The target is an acyl carrier protein from Paenibacillus. Its site is a largely helical surface where hydrophobic side chains lie among charged ones.

Target sequence: MDNELKQKVIEIVMTVTKLEKTPAEQEILPIDSFASVAIIVKLEDDFSIMFDDKDLVLDNFLSIGSIVNMVTEKKSLVS

Starting antibody Fv: VH: QVQLQQSGPRLVRPSQTLSLTCAISGDSVSSGRFAWNWIRQSPSRGLEWLGYTLYFGTWYNDYAVSVKSRITVNPDTSRNQFTLQLNSVTPEDTALYYCARFLFLSDKQYWGQGTLVTVSS VL: QSALTQPASVSGSPGQSITISCTGTSSDVRSFPYVSWYQQHPDKAPKVLLYYDSNRASGVSSRFSGSKSGNTASLTISGLQAEDQADYHCSSIGLDGNMVFGGGTKLTVL

Folding the sequences together gives this model.
């Protein structure tokens, strides 16, 4: 279950970044605010979730692991 | 439906500041999901991206190298709009100016109606 | 001067296929990352046709297709129609949101 969610997150990150190799889970992604927004919009669409304004900061989107944690928390709150 | 409505002067004198406003309806300038851009078009240079403002926890800006020293793009959340300020204009800044909402992995783009600005004495 | 090079004009007859090229520089991997194509009729704002190299925008005819190889992107219009007569612009956008446009191509349908 966590692995399926992680793979979807990886696919989104690779689509947005066009990286040649999948980053390690804790590796800092080579993205800034603009790329992070693109990832957020795609995550919200693909997982049917909505991030709160307080969640939309670079520190929450530094790595695949950080993004997986954010998505997992928001999916558990969707009624 | 999202709409972008532009306003501002059509004539500006050389060395002065060009100021344009883009009012947003149907979305929020601070939504954190799109960049808010200025683009201009002239016969000599075609379409030219100038810069954007973007909210993501705080406000970010980026600008084209060609204008970076003279440009500011500012959001105004209270009026739900964003502005272009271009300092020290010359006749080379004469162009049709557009504001636009962009996200590069999406076709959900909206453009203002365009404002033709002439820079001349 | 544009960082993306397009032919100034192309022409074709109704029913034919035409291709418009867009060539970036080879100086930086990020100089040509995500290509979009725009159609612009006289006195109108540009309208996105393709984004992310080859994805068609909603409502755009399948007669419009895109491809990219190396530093060259191509827009192909098949089954050319009179209403396709317009200016066509390519653009590239980077991860930082910087955009550049090609110089534009005037398509004439004869």
């Amino acid at each position: 279950m966590d692995n399926e969610l992680k793979q979807k997150v990886i696919e989104i990150v690779m689509t947005v970044t066009k990286l040649e190799k999948t980053p390690a889970e804790q590796e800092i992604l080579p993205i800034d605010s603009f790329a992070s927004v693109a990832i957020i919009v795609k995550l919200e669409d693909d997982f049917s979730i909505m991030f709160d304004d307080k969640d939309l900061v670079l520190d929450n989107f530094l790595s695949i692991g950080s993004i997986v944690n954010m998505v997992t928390e928001k999916k558990s709150l969707v009624s | 439906q999202v709409q972008l409505q532009q306003s501002g002067p059509r004539l500006v004198r050389p060395s002065q500041t060009l100021s344009l406003t883009c009012a947003i309806s149907g979305d929020s300038v601070s939504s954190g999901r799109f960049a808010w851009n200025w683009i201009r078009q002239s016969p000599s240079r075609g379409l030219e991206w100038l810069g954007y403002t973007l909210y993501f926890g705080t406000w970010y800006n980026d600008y084209a190298v060609s204008v970076k020293s003279r440009i500011t793009v500012n959001p105004d959340t209270s009026r739900n709009q964003f502005t272009l300020q271009l300092n020290s204009v010359t006749p080379e800044d004469t162009a049709l100016y557009y504001c636009a909402r962009f996200l590069f992995l999406s076709d959900k783009q909206y453009w203002g109606q365009g404002t033709l600005v002439t820079v001349s004495s | 001067q544009s960082a993306l090079t397009q032919p100034a004009s192309v022409s074709g007859s109704p029913g034919q296929s035409i291709t418009i090229s867009c060539t970036g520089t080879s100086s930086d991997v990020r100089s040509f990352p995500y290509v979009s194509w725009y159609q612009q009729h006289p006195d109108k704002a540009p309208k996105v046709l393709l984004y992310y190299d080859s994805n068609r925008a909603s409502g755009v005819s399948s007669r419009f297709s895109g491809s990219k190889s190396g530093n060259t992107a191509s827009l192909t219009i098949s089954g050319l129609q009179a209403e396709d007569q317009a200016d066509y612009h390519c653009s590239s956008i980077g991860l930082d949101g910087n955009m550049v446009f090609g110089g534009g191509t005037k398509l004439t349908v004869l």

Numbering runs sequentially along each chain. All structures and binding effects described here were computed, not measured. Initially, the heavy-chain loops covered target F34, V37, A38 and V41 and reached target L56, while the light chain lay mainly against target T15, V16 and K18.

## Candidate 1

Here was the prediction for heavy-chain G32->A + F56->L: binding was up. In CDR-H1, glycine had only grazed the target, whereas alanine packed against target D53 and L56 and made a backbone hydrogen bond to D53. In CDR-H2, leucine covered less than phenylalanine but retained target S33, V37, L56 and L58. A small added methyl and a trimmer hydrophobe may have seated these loops better, though neither was tested alone. Both were carried forward.

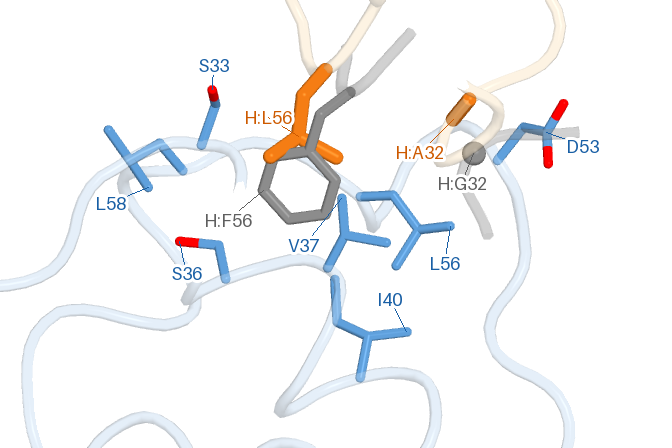
Heavy-chain G32->A + F56->L near target V37, D53, L56 and L58, with old side chains gray, new ones orange and target residues blue. Only one of the repeated predictions is pictured each time, with dashes for its possible hydrogen bonds; the text follows the consensus of the predictions, so the two can differ.

## Candidate 2

Predicted affinity following heavy-chain R33->V + L103->M and light-chain L95->W + D96->K turned out far lower. The complex could not be modelled reliably. Valine could not reproduce the salt bridge from heavy-chain R33 to target E44, a plausible cost, but the residues contacting target V41 and K18 had also changed.

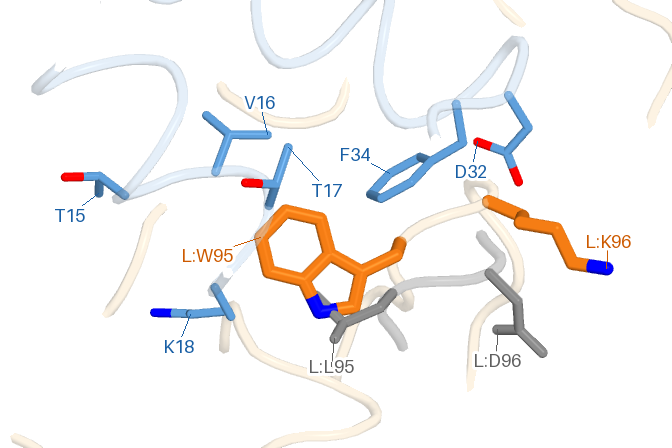
Light-chain L95->W + D96->K, laid onto the earlier design's pose, near target K18, D32 and F34.

## Candidate 3

Heavy-chain G57->N was, as modelled, a strongly affinity-reducing change. This CDR-H2 glycine had brushed target L56 and V57, and the candidate yielded no trustworthy pose. The loop may have needed glycine's small size or backbone freedom.

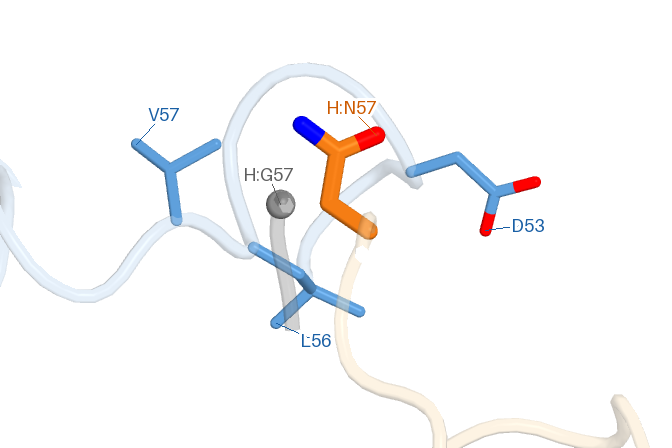
Heavy-chain G57->N beside target D53, L56 and V57.

## Candidate 4

Introduced into the binder, heavy-chain R33->A + F104->E compromised predicted affinity. Alanine kept contact with target V37 but lost arginine's salt bridge to E44, hydrogen bond to the F51 backbone and packing against L56. In CDR-H3, glutamate added target A38 to F34 and V37, yet put a charge on a nonpolar patch. Either replacement could have been responsible.

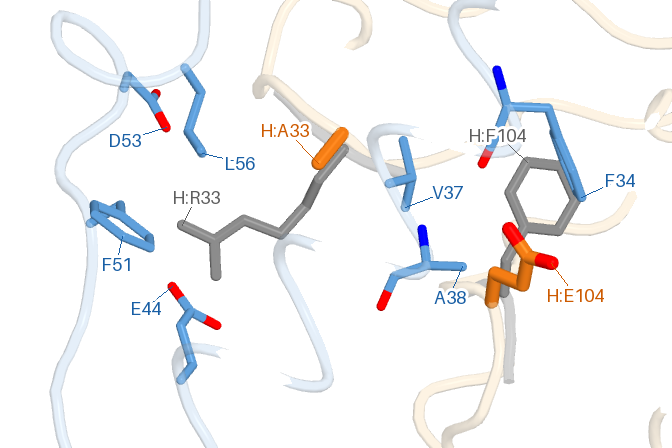
Heavy-chain R33->A + F104->E with target F34, V37, A38, E44 and F51.

## Candidate 5

Relative to the running best, heavy-chain A32->S + L56->F weakened the modelled association. Serine put a hydroxyl where alanine had met target D53 and L56, while phenylalanine restored the original CDR-H2 bulk. With no dependable pose, the new contacts remained unknown.

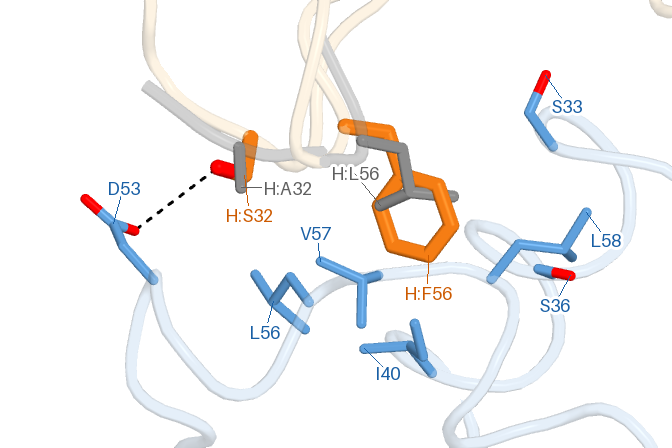
Heavy-chain A32->S + L56->F near target S33, D53, L56 and L58.

## Candidate 6

Heavy-chain R33->L + L54->I + Y60->F with light-chain G94->L was predicted to disfavor complex formation. Heavy-chain L33 packed against target V37, I40 and L56 but gave up the polar bonds to E44 and F51. Isoleucine loosened contact with target S33 and V37, while the other two positions kept their partners. Hydrophobic packing seemed a poor substitute for arginine's bonds, although that replacement was not isolated.

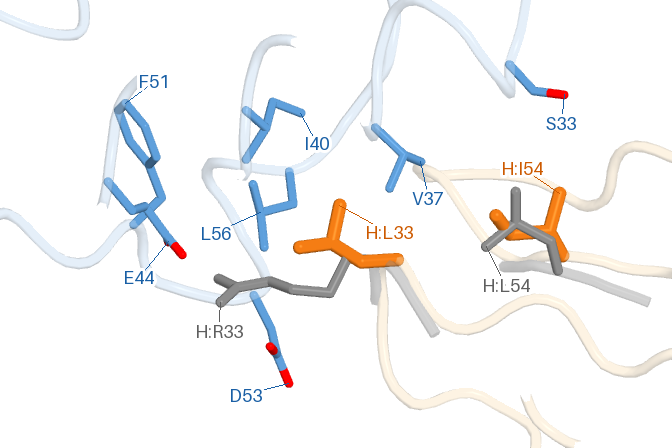
Heavy-chain R33->L + L54->I among target S33, V37, I40, E44 and F51.

## Candidate 7

The computed call for heavy-chain G57->I was that binding went down. Isoleucine packed against target L56, V57 and L58, where glycine had made little contact, but heavy-chain A32 lost its hold on target D53 and L56. Bulk in one loop apparently unseated its neighbor, again suggesting a need for glycine.

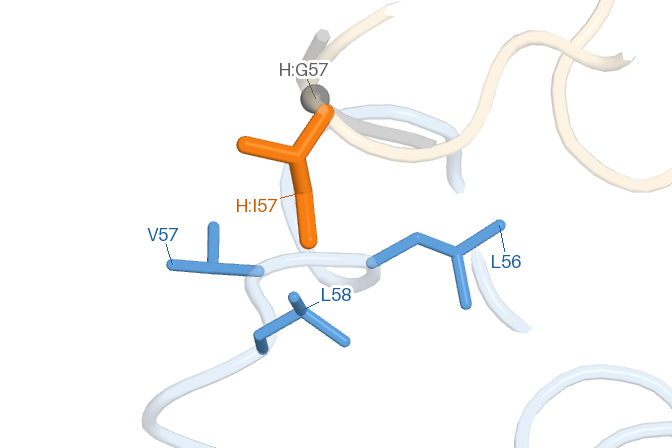
Heavy-chain G57->I beside target L56, V57 and L58.

## Candidate 8

Modelled affinity following heavy-chain Y60->K turned out lower. The CDR-H2 tyrosine had rested against target S33 and L58, and lysine could not be placed with confidence. A charge may have been unwelcome on this uncharged patch.

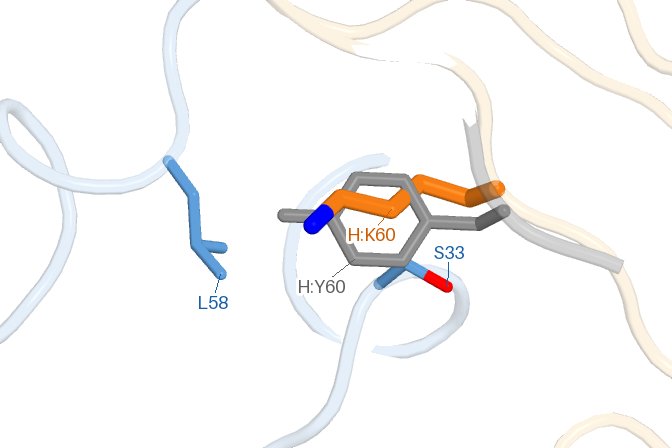
Heavy-chain Y60->K near target S33 and L58.

## Candidate 9

In the predicted complex, heavy-chain F104->P was a strongly affinity-enhancing change. Proline retained phenylalanine's contacts with target F34 and V37 and added A38. Heavy-chain R33 gained a salt bridge to target D53 as heavy-chain A32 released that residue. Glutamate had reached target A38 too, so the benefit plausibly came from a compact, nonpolar ring that constrained CDR-H3 against the helix. This became the running best.

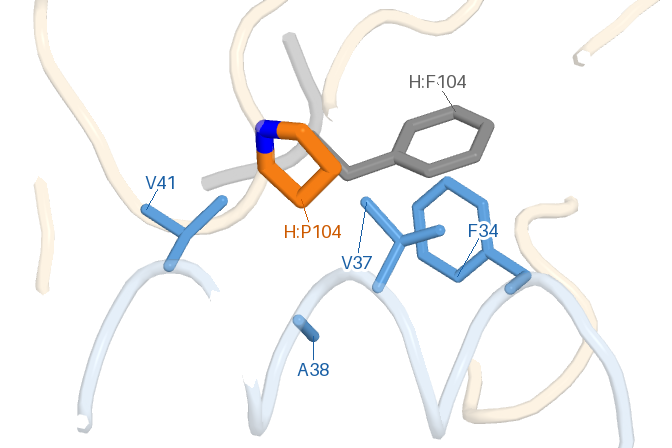
Heavy-chain F104->P against target F34, V37, A38 and V41.

## Candidate 10

Introducing light-chain I93->V + D96->K gave a poorer computed affinity. In CDR-L3, the shorter valine still met target F34, and lysine packed against target D32, which aspartate had only skimmed. No salt bridge appeared despite the opposite charges, and heavy-chain R33 lost packing against target E44 and L56.

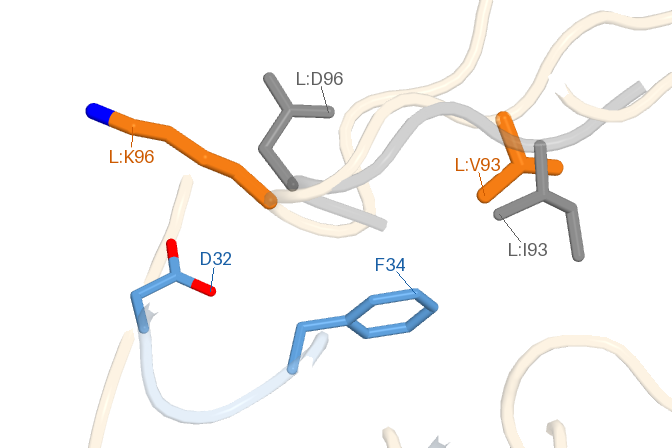
Light-chain I93->V + D96->K beside target D32 and F34.

## Candidate 11

Relative to the running best, light-chain D96->K alone weakened the predicted association. Like aspartate, lysine scarcely reached target D32, so a nearby opposite charge did not guarantee an ion pair. The small contact shifts elsewhere did not clearly explain the loss.

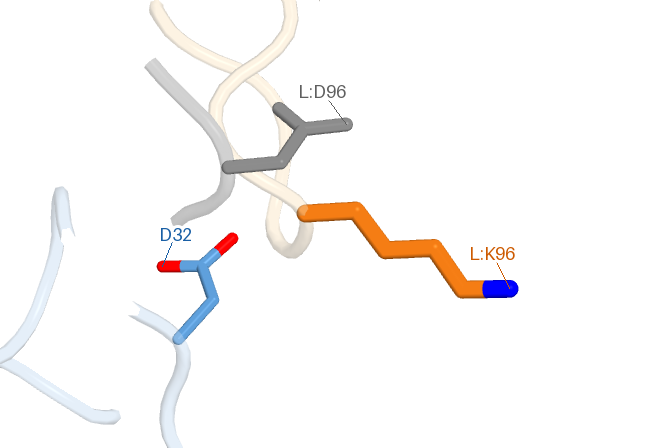
Light-chain D96->K near target D32.

## Candidate 12

Heavy-chain A35->F + Y60->I with light-chain S31->N + F32->Y was expected to favor complex formation. Heavy-chain F35 packed against target S33, F34 and V37, apparently filling space that alanine had left. In CDR-L1, Y32 met target T17 and K18 and hydrogen-bonded to the T17 backbone, presumably through its hydroxyl, where phenylalanine had made no lasting contact.

Heavy-chain I60 had less contact with target S33 than tyrosine, and light-chain N31 merely grazed target K18. Elsewhere, heavy-chain L56 gained a backbone hydrogen bond with target L58, while heavy-chain R33 lost its bridge to target D53. All four replacements were carried forward, their separate contributions unresolved.

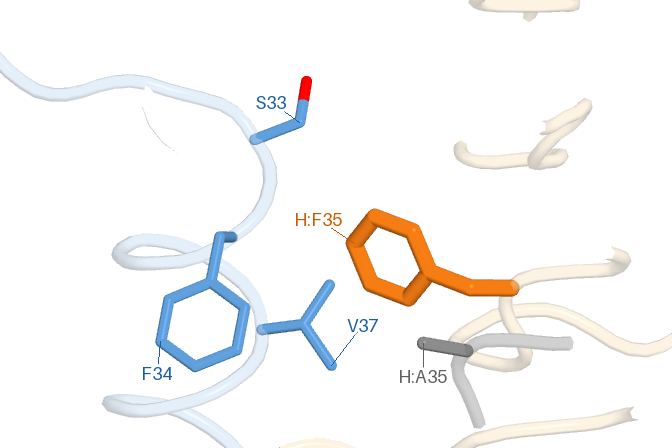
Heavy-chain A35->F against target S33, F34 and V37.

## Candidate 13

For heavy-chain A32->L, the prediction was that binding went sharply down. Leucine met target D53 and L56 as alanine had, but heavy-chain R33 and L56 both lost target L56, and the backbone bond to target L58 disappeared. The larger side chain probably wedged the surfaces apart.

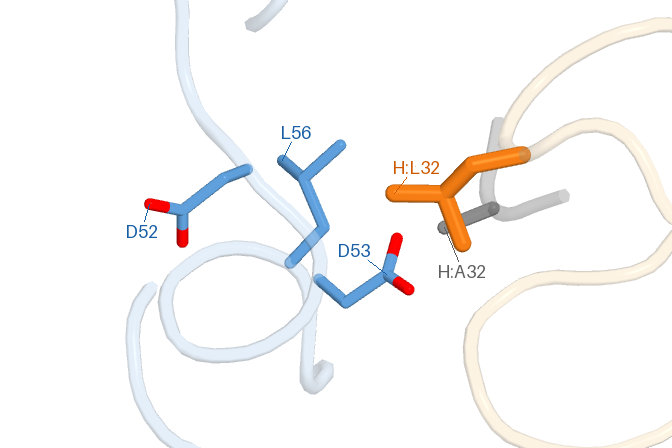
Heavy-chain A32->L beside target D52, D53 and L56.

## Candidate 14

Computed affinity following heavy-chain P104->H turned out much lower. Histidine kept target F34 and A38 but lost V37, and CDR-H1 and CDR-H2 shed contacts too. This supported the inference that proline's compact rigidity suited the patch better than a larger, more polar ring.

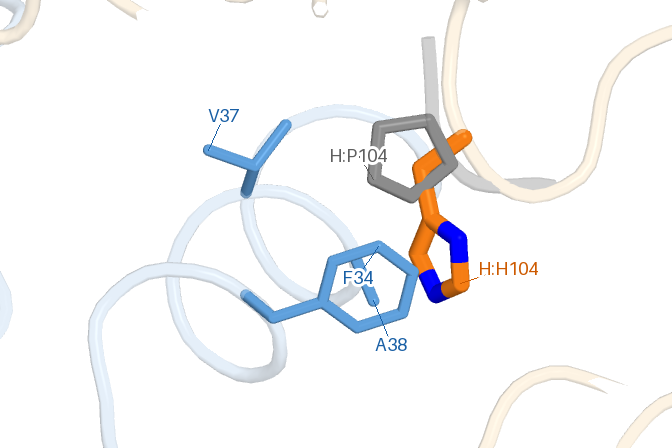
Heavy-chain P104->H with target F34, V37 and A38.

## Candidate 15

Heavy-chain I60->Y + L105->P was predicted to be a strongly affinity-reducing change. Tyrosine restored packing against target S33, and proline extended leucine's contact with target A38 to V41 and K42. However, heavy-chain P104 lost target V37, and heavy-chain L56 lost its packing and backbone bond with target L58. Consecutive prolines may have distorted CDR-H3, though tyrosine could have shared the blame.

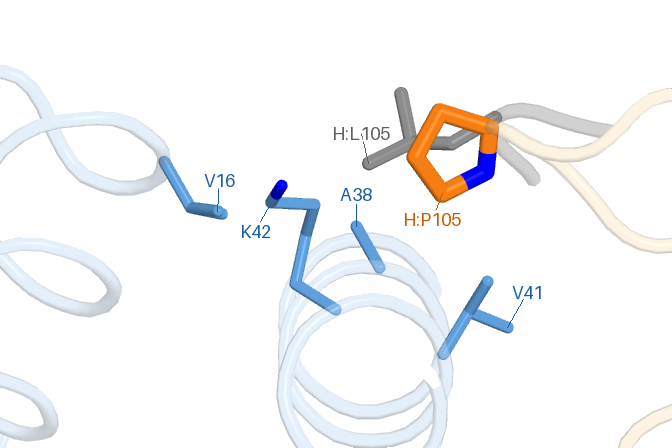
Heavy-chain L105->P near target V16, A38, V41 and K42.

## The resulting design

Candidate 12 was the overall best, with a confidently modelled interface and far better predicted binding than the start. It carried heavy-chain G32->A + A35->F + F56->L + Y60->I + F104->P and light-chain S31->N + F32->Y.

Final sequence: VH: QVQLQQSGPRLVRPSQTLSLTCAISGDSVSSARFFWNWIRQSPSRGLEWLGYTLYLGTWINDYAVSVKSRITVNPDTSRNQFTLQLNSVTPEDTALYYCARFLPLSDKQYWGQGTLVTVSS VL: QSALTQPASVSGSPGQSITISCTGTSSDVRNYPYVSWYQQHPDKAPKVLLYYDSNRASGVSSRFSGSKSGNTASLTISGLQAEDQADYHCSSIGLDGNMVFGGGTKLTVL

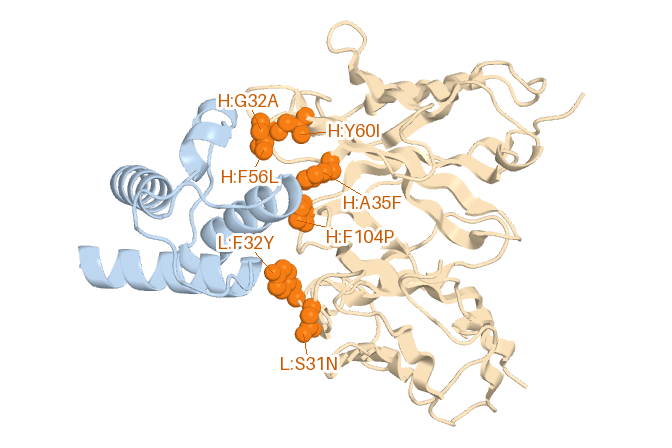
The whole final complex, with the target pale blue, the binder pale orange and side chains that differ from the start as orange spheres.

The predictions favored close nonpolar packing over target F34, V37, A38 and V41, supplied by heavy-chain F35, L103, P104 and L105 and light-chain Y34 and I93. Proline at heavy-chain 104 had the clearest individual support. Around this core, they favored polar anchors: heavy-chain R33 for target E44 and the F51 backbone, and light-chain Y32 and Y34 for the backbone of target T17 and V16. Light-chain R30, never varied, paired with target D32.

Near target D53 to L58, the preferred heavy-chain arrangement was a small alanine at 32, a medium hydrophobe at 56 and glycine at 57. The predictions argued against bulk at heavy-chain 32 or 57, histidine at heavy-chain 104, and lysine at heavy-chain 60 or light-chain 96, and every combination that removed heavy-chain R33 fared worse. Overall, they favored side chains that let neighboring loops stay seated over those that merely added local contact.